A binder for this site on the DUF2283 domain-containing protein from Selenomonas faced mixed chemistry: hydrophobic side chains on strands, lysine and arginine on helices, and largely polar loops. All structures and outcomes here were computed, and none came from a binding measurement.

Target sequence: MGEKQVNKYDERHDVLHIFLGSQQNAFADEEAPGVYVNRDEDSDEIVGLTILDYSKKRAAVKEKYPKVNFPLMPTGT

Starting antibody Fv: VH: QVQLVQSGAEVKKPGSSVKVSCKASGYDFDDNFMSWVRQAPGQGLEYLGIILPFIDLTNYNEKFKGRVTITADKSTSTAYMELSSLRSEDTAVYYCARSLIEVDGPPTAFDVWGQGTMVTVSS VL: DVVMTQSPLSLPVTLGQPASISCRSSQSLVDSNGNIYLYWFQQRPGQSPRRLIYEASNRASGVPDRFSGSGSGTDFTLKISRVEAEDVGVYYCMQSFRPSYTFGQGTKLEIK

In silico complex, binder last:
């Protein structure tokens, strides 16, 4: 019995997991610093993303647009 | 309230390009997917591709890869779809559609749609 | 490509009677965790599509409870328990198991 796959912000590690489709047989490649692209092992099709340091990447947007509410806010820690 | 407002109808000649805009309001444009879907007259729905504006990540339907380019302008909360090398079979209504990212929720697709943009390709 | 096949393509129904629309995929839309990657959309005449059902059986916000979805694997069904005049339109299933999402051909529901 596997775990249900949902989009998830891991607050403790500041990591956003994004799913575009089924993650069965997916593997991750780092396409940019802190941005991992999940690909299907057989088809090489992009099936998701893992974004490290998500709150830092959001901070630049918040400085430019301070009134914008972010749905995935870090809780601090 | 969430709204997706698209640019007006276009008439194009074969071999040219079209760029359709979709202005989003009422939600966080950067952190949610925007997709493009088309519908030829009297036909069904056909997916073109998707963008996550925050990081400019795109994924395209393989049928259209090489002819479709999806972009986003975060400062205006506007997504764009450009289709090149137009043919008569590209005549369709083009829709933008949002896919909301919900933390700890299931993936959701196409929960809000724009009004559509008619693109007519004729010689 | 995952092929989505709907039946019937045309569905005349008497007001107040039930309606049932079938959707079949060329491969399973269920992963090893039990997630189901199947959606239903409604397109009323002259309007943009509207999401009805996500994950095969969950009604989207604002969708009346006369709409229900069921199925798993490759075989899925949308049911309307009592058809109303506002239900006229075209219904599409869509798979999201693969990111190149694909739709069924559509089922045109009409009041006879």
């Amino acid at each position: 019995m596997g775990e249900k796959q949902v989009n998830k912000y891991d607050e403790r590690h500041d990591v956003l997991h994004i799913f575009l489709g089924s993650q069965q047989n997916a593997f991750a490649d780092e396409e940019a610093p802190g941005v991992y692209v999940n690909r299907d092992e057989d088809s090489d099709e992009i099936v998701g993303l893992t974004i490290l340091d998500y709150s830092k990447k959001r901070a630049a947007v918040k400085e430019k647009y301070p009134k914008v509410n972010f749905p995935l806010m870090p809780t601090g820690t | 309230q969430v709204q997706l407002v698209q640019s007006g109808a276009e008439v194009k000649k074969p071999g040219s390009s079209v760029k359709v805009s979709c202005k989003a309001s009422g939600y966080d444009f950067d952190d949610n997917f925007m997709s493009w879907v088309r519908q030829a007259p009297g036909q069904g729905l056909e997916y073109l591709g998707i963008i996550l504006p925050f990081i400019d990540l795109t994924n395209y339907n393989e049928k259209f890869k090489g002819r479709v380019t999806i972009t986003a302008d975060k400062s205006t909360s506007t997504a764009y779809m450009e289709l090149s090398s137009l043919r008569s079979e590209d005549t369709a209504v083009y829709y933008c559609a949002r896919s909301l990212i919900e933390v700890d929720g299931p993936p959701t697709a196409f929960d809000v749609w724009g009004q559509g943009t008619m693109v007519t390709v004729s010689s | 490509d995952v092929v989505m096949t709907q039946s019937p393509l045309s569905l005349p129904v008497t007001l107040g009677q039930p309606a049932s629309i079938s959707c079949r995929s060329s491969q399973s839309l269920v992963d090893s965790n039990g997630n189901i990657y199947l959606y239903w959309f409604q397109q009323r005449p002259g309007q943009s599509p509207r999401r009805l059902i996500y994950e095969a059986s969950n009604r989207a916000s604002g969708v009346p409870d006369r709409f229900s979805g069921s199925g798993s694997g490759t075989d899925f069904t949308l049911k309307i328990s009592r058809v109303e005049a506002e239900d006229v339109g075209v219904y599409y299933c869509m798979q999201s198991f693969r990111p190149s999402y694909t739709f069924g051909q559509g089922t045109k529901l009409e009041i006879k």

Numbering ran sequentially along each chain, and antibody residues were labelled heavy or light. Each variant was compared with the template, the best design up to that point.

Light N35F replaced a CDR-L1 asparagine that lay against target Lys4. The variant ranked higher and became the template. Phenylalanine met the same lysine, while heavy Phe33 lost target Ile18, so the contacts left the gain unexplained.

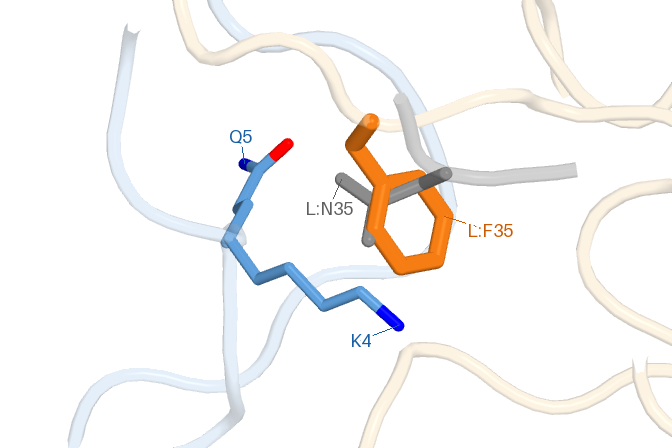
Light N35F beside target Lys4 and Gln5, with the old side chain gray, the new one orange and target residues blue. These views use one predicted model apiece and draw its polar contacts as dashes; a bond that most other predictions lack is treated as absent in the text.

Heavy D31Y, light N33L and light N58Q came together. The aspartate had rested on target Pro71, and the asparagines had grazed target Glu3 and Lys4, respectively. The combination was predicted to be damaging. No reliable pose emerged, and no single replacement could be blamed.

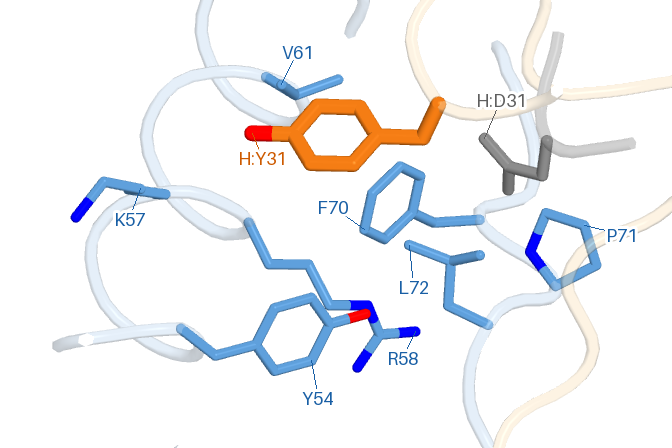
Heavy D31Y with target Tyr54, Arg58 and Pro71.

Heavy I55V shortened a CDR-H2 side chain that just reached target Val35. This variant ranked lower. Valine held no steady contact, possibly for lack of reach in this pose, although heavy Phe33 and Phe54 gained target Ile18 and Ile51, respectively.

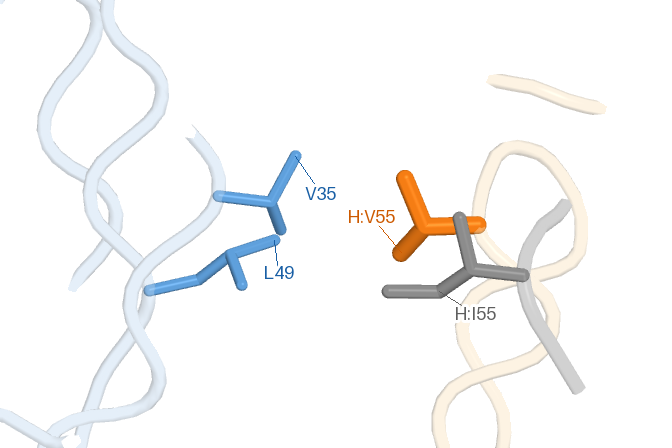
Heavy I55V with target Val35 and Leu49.

Light F97N replaced a CDR-L3 residue that both covered target Ser22 and shared a backbone hydrogen bond with it. It was predicted to be deleterious, and the antibody could not be placed with confidence. The ring may have helped hold the two backbones together.

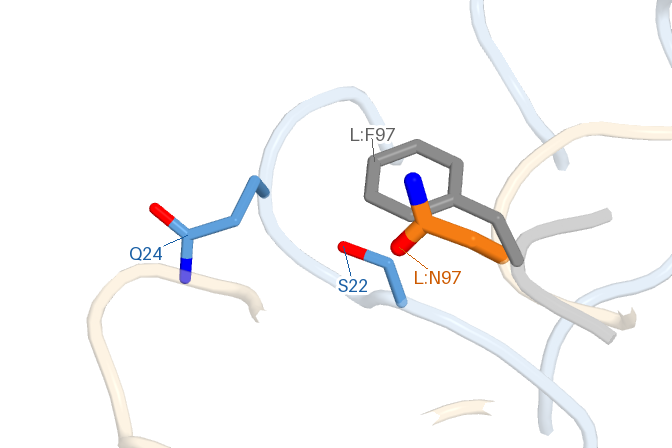
Light F97N with target Ser22 and Gln24.

Heavy F33E put an acid where a CDR-H1 ring had leaned on target Leu20. The variant ranked far lower and had no dependable pose. A carboxylate is costly to strip of water, and this hydrophobic surface probably offered nothing in return.

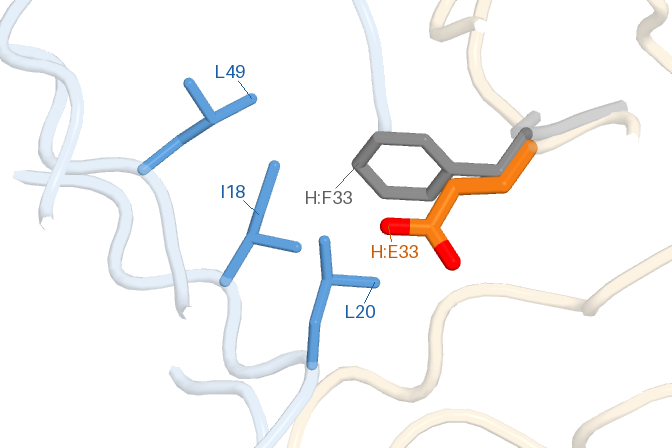
Heavy F33E laid onto the template's pose, with target Ile18, Leu20 and Leu49.

Light D31K reversed the charge of a CDR-L1 residue lying against target Gln24. The replacement was predicted to be damaging. Its pose was uncertain, but a long, positive side chain may have fitted poorly against this polar loop.

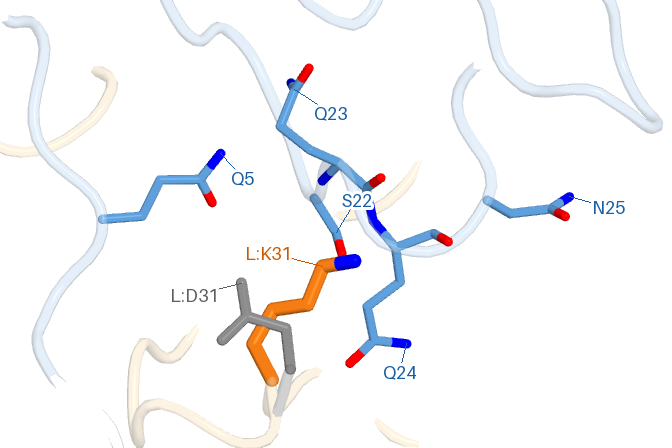
Light D31K overlaid on the template's pose, with target Gln5, Ser22 and Gln24.

Heavy I55V returned alongside heavy L57F and the reversion light F35N. Heavy Ile55 had grazed target Val35, heavy Leu57 had touched target Val37 and Ile46, and light Phe35 had met target Lys4. The variant ranked far higher, and all three replacements entered the template.

The pose shifted. Heavy Phe57 spanned target Leu20, Val37, Ile46 and Leu49, heavy Val55 settled against target Val35 and Ile51, and light Asn35 stayed on target Lys4. Salt bridges formed from heavy Asp28 to target Arg58 and Lys62, and from heavy Asp30 to target Lys67, while contacts with target Leu72 and a hydrogen bond to target Gln24 were lost. Fuller hydrophobic coverage and new charge pairing plausibly drove the gain, though heavy L57F was never tested alone.

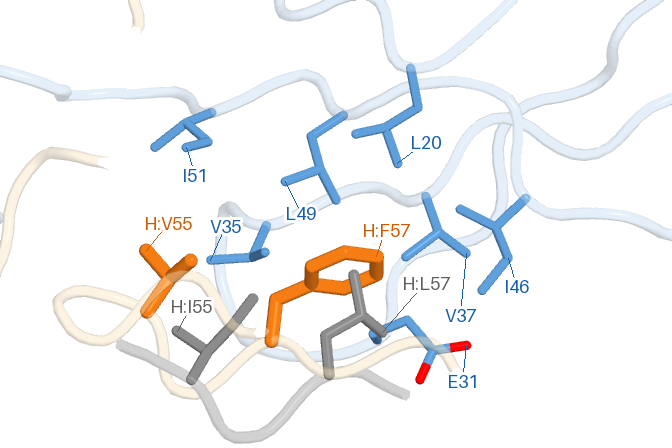
Heavy L57F and I55V with target Leu20, Val35, Val37, Ile46, Leu49 and Ile51.

Light N35Y changed the restored asparagine beside target Lys4. It was predicted to be neutral and was not kept. Tyrosine found no steady partner, and light Glu55 lost its salt bridge to that lysine. A ring here did not appear to be a general advantage.

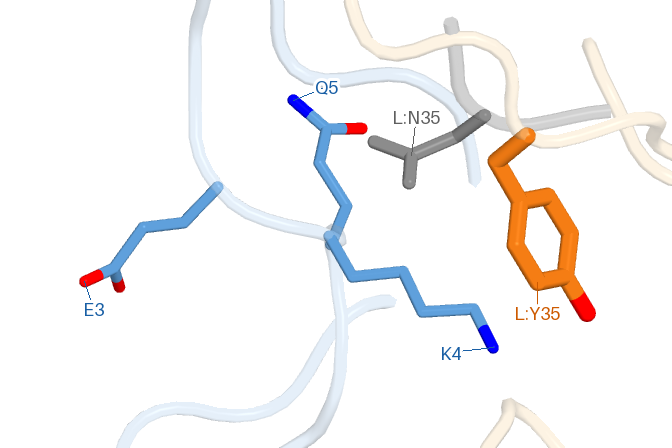
Light N35Y with target Glu3, Lys4 and Gln5.

Heavy L52F enlarged a CDR-H2 residue that skimmed target Ile18, Leu49 and Ile51. The ranking hardly moved, and the template stood. The ring sat more closely against all three, while heavy Asp31 traded a salt bridge with target Lys62 for a hydrogen bond to target Tyr54. These changes may have cancelled out.

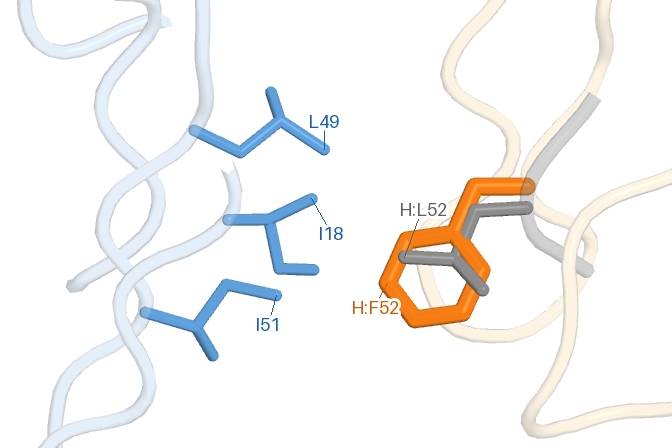
Heavy L52F with target Ile18, Leu49 and Ile51.

Heavy F33L, heavy I101L and light Y37R were combined. The phenylalanine had covered target Ile18, Leu20 and Leu49, and the isoleucine target Asn7 and Ile18. The tyrosine had touched target Ser22 and hydrogen-bonded to target Gln5. The set was predicted to be tolerated, without gain, and was not adopted. Heavy Leu33 kept only target Leu20, heavy Leu101 kept target Ile18, and light Arg37 bonded to the backbone of target Gln5. Other contacts also lapsed, so the unchanged rank was hard to explain, although both leucines preserved hydrophobic character.

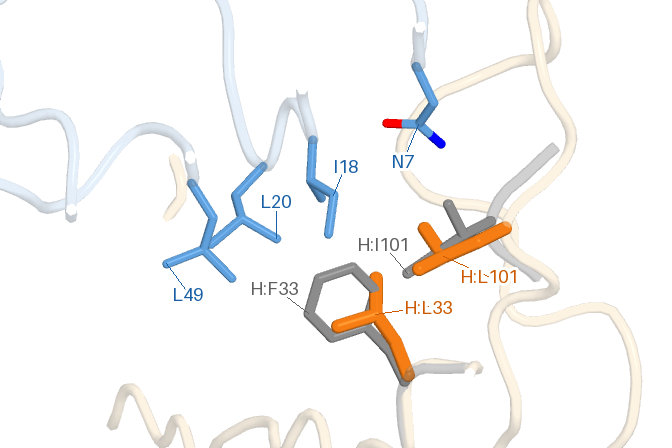
Heavy F33L and I101L with target Asn7, Ile18, Leu20 and Leu49.

Light P99V replaced a CDR-L3 proline resting on target Glu45 and Val47. It ranked about level with the template, which was retained. Valine touched target Ile46 instead, light Arg98 gained target Glu45, and light Tyr101 lost its hydrogen bond to the backbone of target Leu20. This looked like an even exchange.

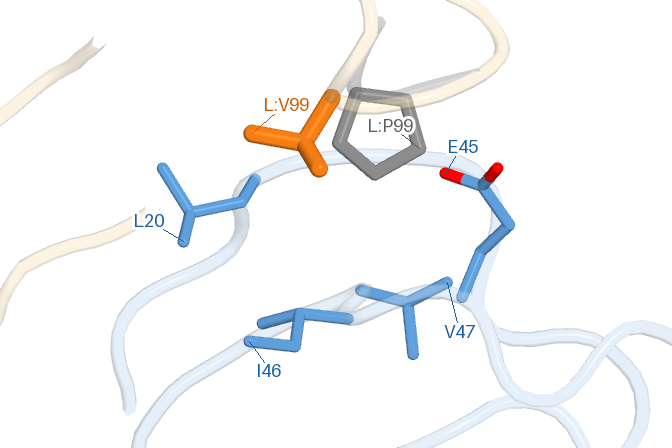
Light P99V with target Leu20, Glu45, Ile46 and Val47.

Heavy D28R reversed a CDR-H1 charge that had paired with target Arg58 and Lys62. It was predicted to be strongly deleterious. Arginine reached target Phe70 but sat close to target Arg58. Heavy Asp30 and Asp31 lost salt bridges, and heavy Lys74 lost its hydrogen bond to target Lys67. Repulsion probably disrupted the whole charged network.

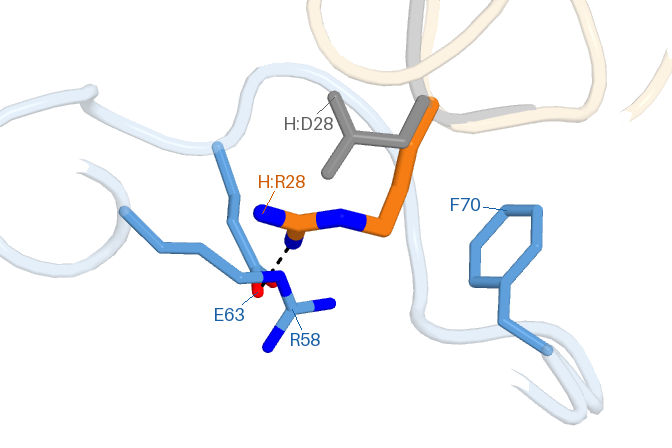
Heavy D28R with target Arg58, Glu63 and Phe70, the old binder laid onto the new pose.

Heavy G105H came with light S96T and R98F. The glycine had paired backbones with target Asn7, and the serine had brushed target Leu20, Gly21 and Ser22. The arginine had hydrogen-bonded to target Ser43 and formed a salt bridge with target Glu45. The variant was predicted to be neutral and was set aside. Histidine kept the backbone pairing and added a bond to target Asn7, threonine remained peripheral, and phenylalanine lay against target Glu45. New packing, including on target Val6 and Met73, may have offset the lost polar interactions.

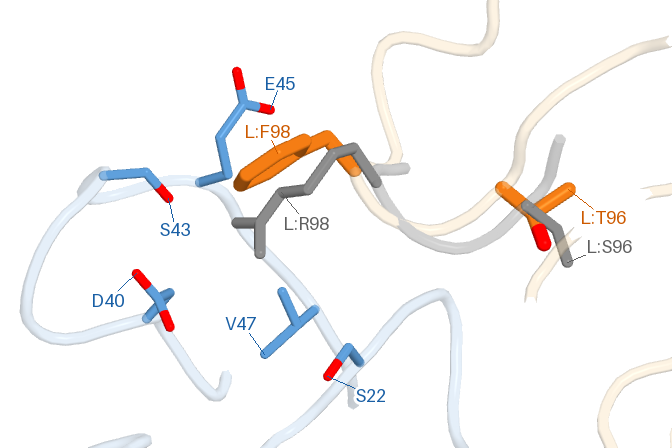
Light R98F and S96T with target Ser22, Ser43 and Glu45.

Light D31N removed the charge from a residue in faint contact with target Gln5, Ser22 and Gln24. The replacement was predicted to be beneficial and joined the template. Asparagine hydrogen-bonded to target Gln5 and Ser22, and light Asn33 gained target Lys4 and Gln5, although heavy Phe54 and Ile101 lost some packing. An amide can donate as well as accept hydrogen bonds, which likely suited these uncharged partners.

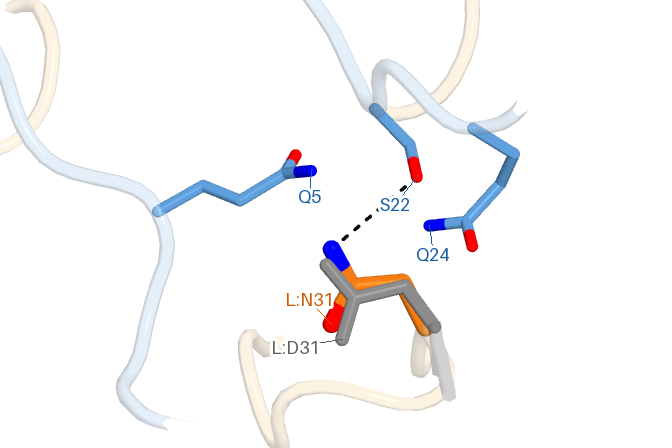
Light D31N with target Gln5, Ser22 and Gln24.

Heavy D30E lengthened a CDR-H1 acid that touched target Val61 and paired with target Lys62 and Lys67. It was predicted to be tolerated but no better, so aspartate stayed. Glutamate lost the valine contact and kept both salt bridges, suggesting that charge mattered more than length.

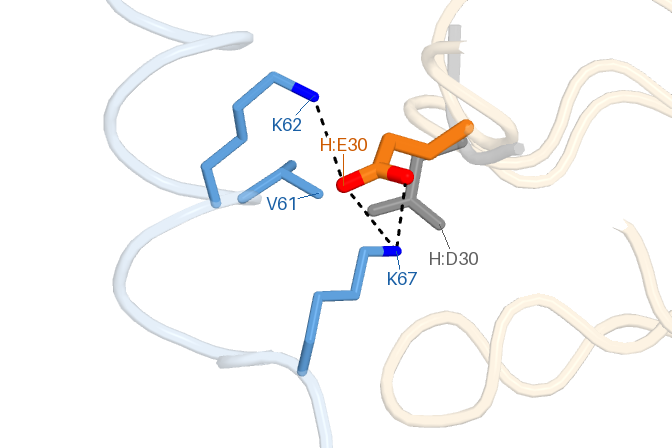
Heavy D30E with target Val61, Lys62 and Lys67.

Heavy D104L was tried with light N31Y and R98Y. The aspartate had paired with the backbone of target Asn7 and the charge of target Lys8. The asparagine had bonded to target Gln5 and Ser22, and the arginine to target Glu45. The variant ranked lower. Leucine kept only the backbone bond, light Tyr31 lay on target Gln5 and Gln24, and light Tyr98 on target Asp40, Ser43 and Glu45. Packing apparently failed to repay the lost salt bridges and hydrogen bonds, though the cost could not be assigned to one replacement.

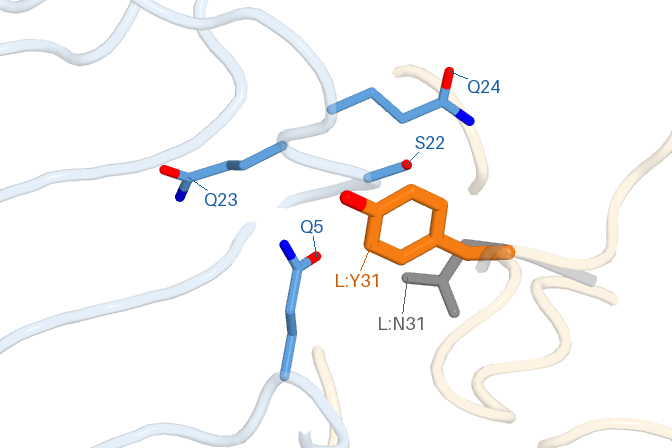
Light N31Y with target Gln5, Ser22 and Gln24.

The best design carried heavy I55V, heavy L57F and light D31N. It ranked far higher than the start, and its interface was predicted with confidence.

Final antibody Fv: VH: QVQLVQSGAEVKKPGSSVKVSCKASGYDFDDNFMSWVRQAPGQGLEYLGIILPFVDFTNYNEKFKGRVTITADKSTSTAYMELSSLRSEDTAVYYCARSLIEVDGPPTAFDVWGQGTMVTVSS VL: DVVMTQSPLSLPVTLGQPASISCRSSQSLVNSNGNIYLYWFQQRPGQSPRRLIYEASNRASGVPDRFSGSGSGTDFTLKISRVEAEDVGVYYCMQSFRPSYTFGQGTKLEIK

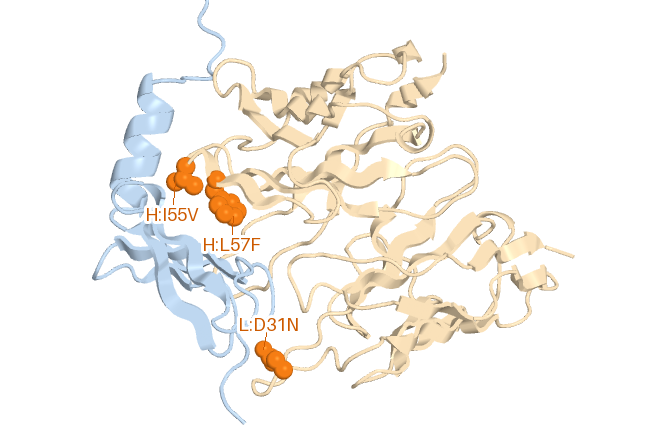
The whole final complex, with the target pale blue, the binder pale orange and side chains that differ from the start as orange spheres.

The predictions favored hydrophobic side chains at heavy positions 33, 54, 55 and 57, over the target surface formed by Ile18, Leu20, Val35, Val37, Ile46, Leu49 and Ile51. Heavy Val55 was favored only in the combination that included heavy Phe57. Beside this patch, the favored design set acids at heavy 28, 30 and 31 against target Arg58, Lys62 and Lys67. The polar contacts called for a small neutral amide at light 31, phenylalanine at light 97 against target Ser22, and backbone pairing from heavy 104 and 105 to target Asn7.

The predictions argued against an acid at heavy 33, a positive charge at heavy 28 or light 31, and a small polar residue at light 97. Extra hydrophobic contact alone, as at heavy 52, did not ensure a higher rank.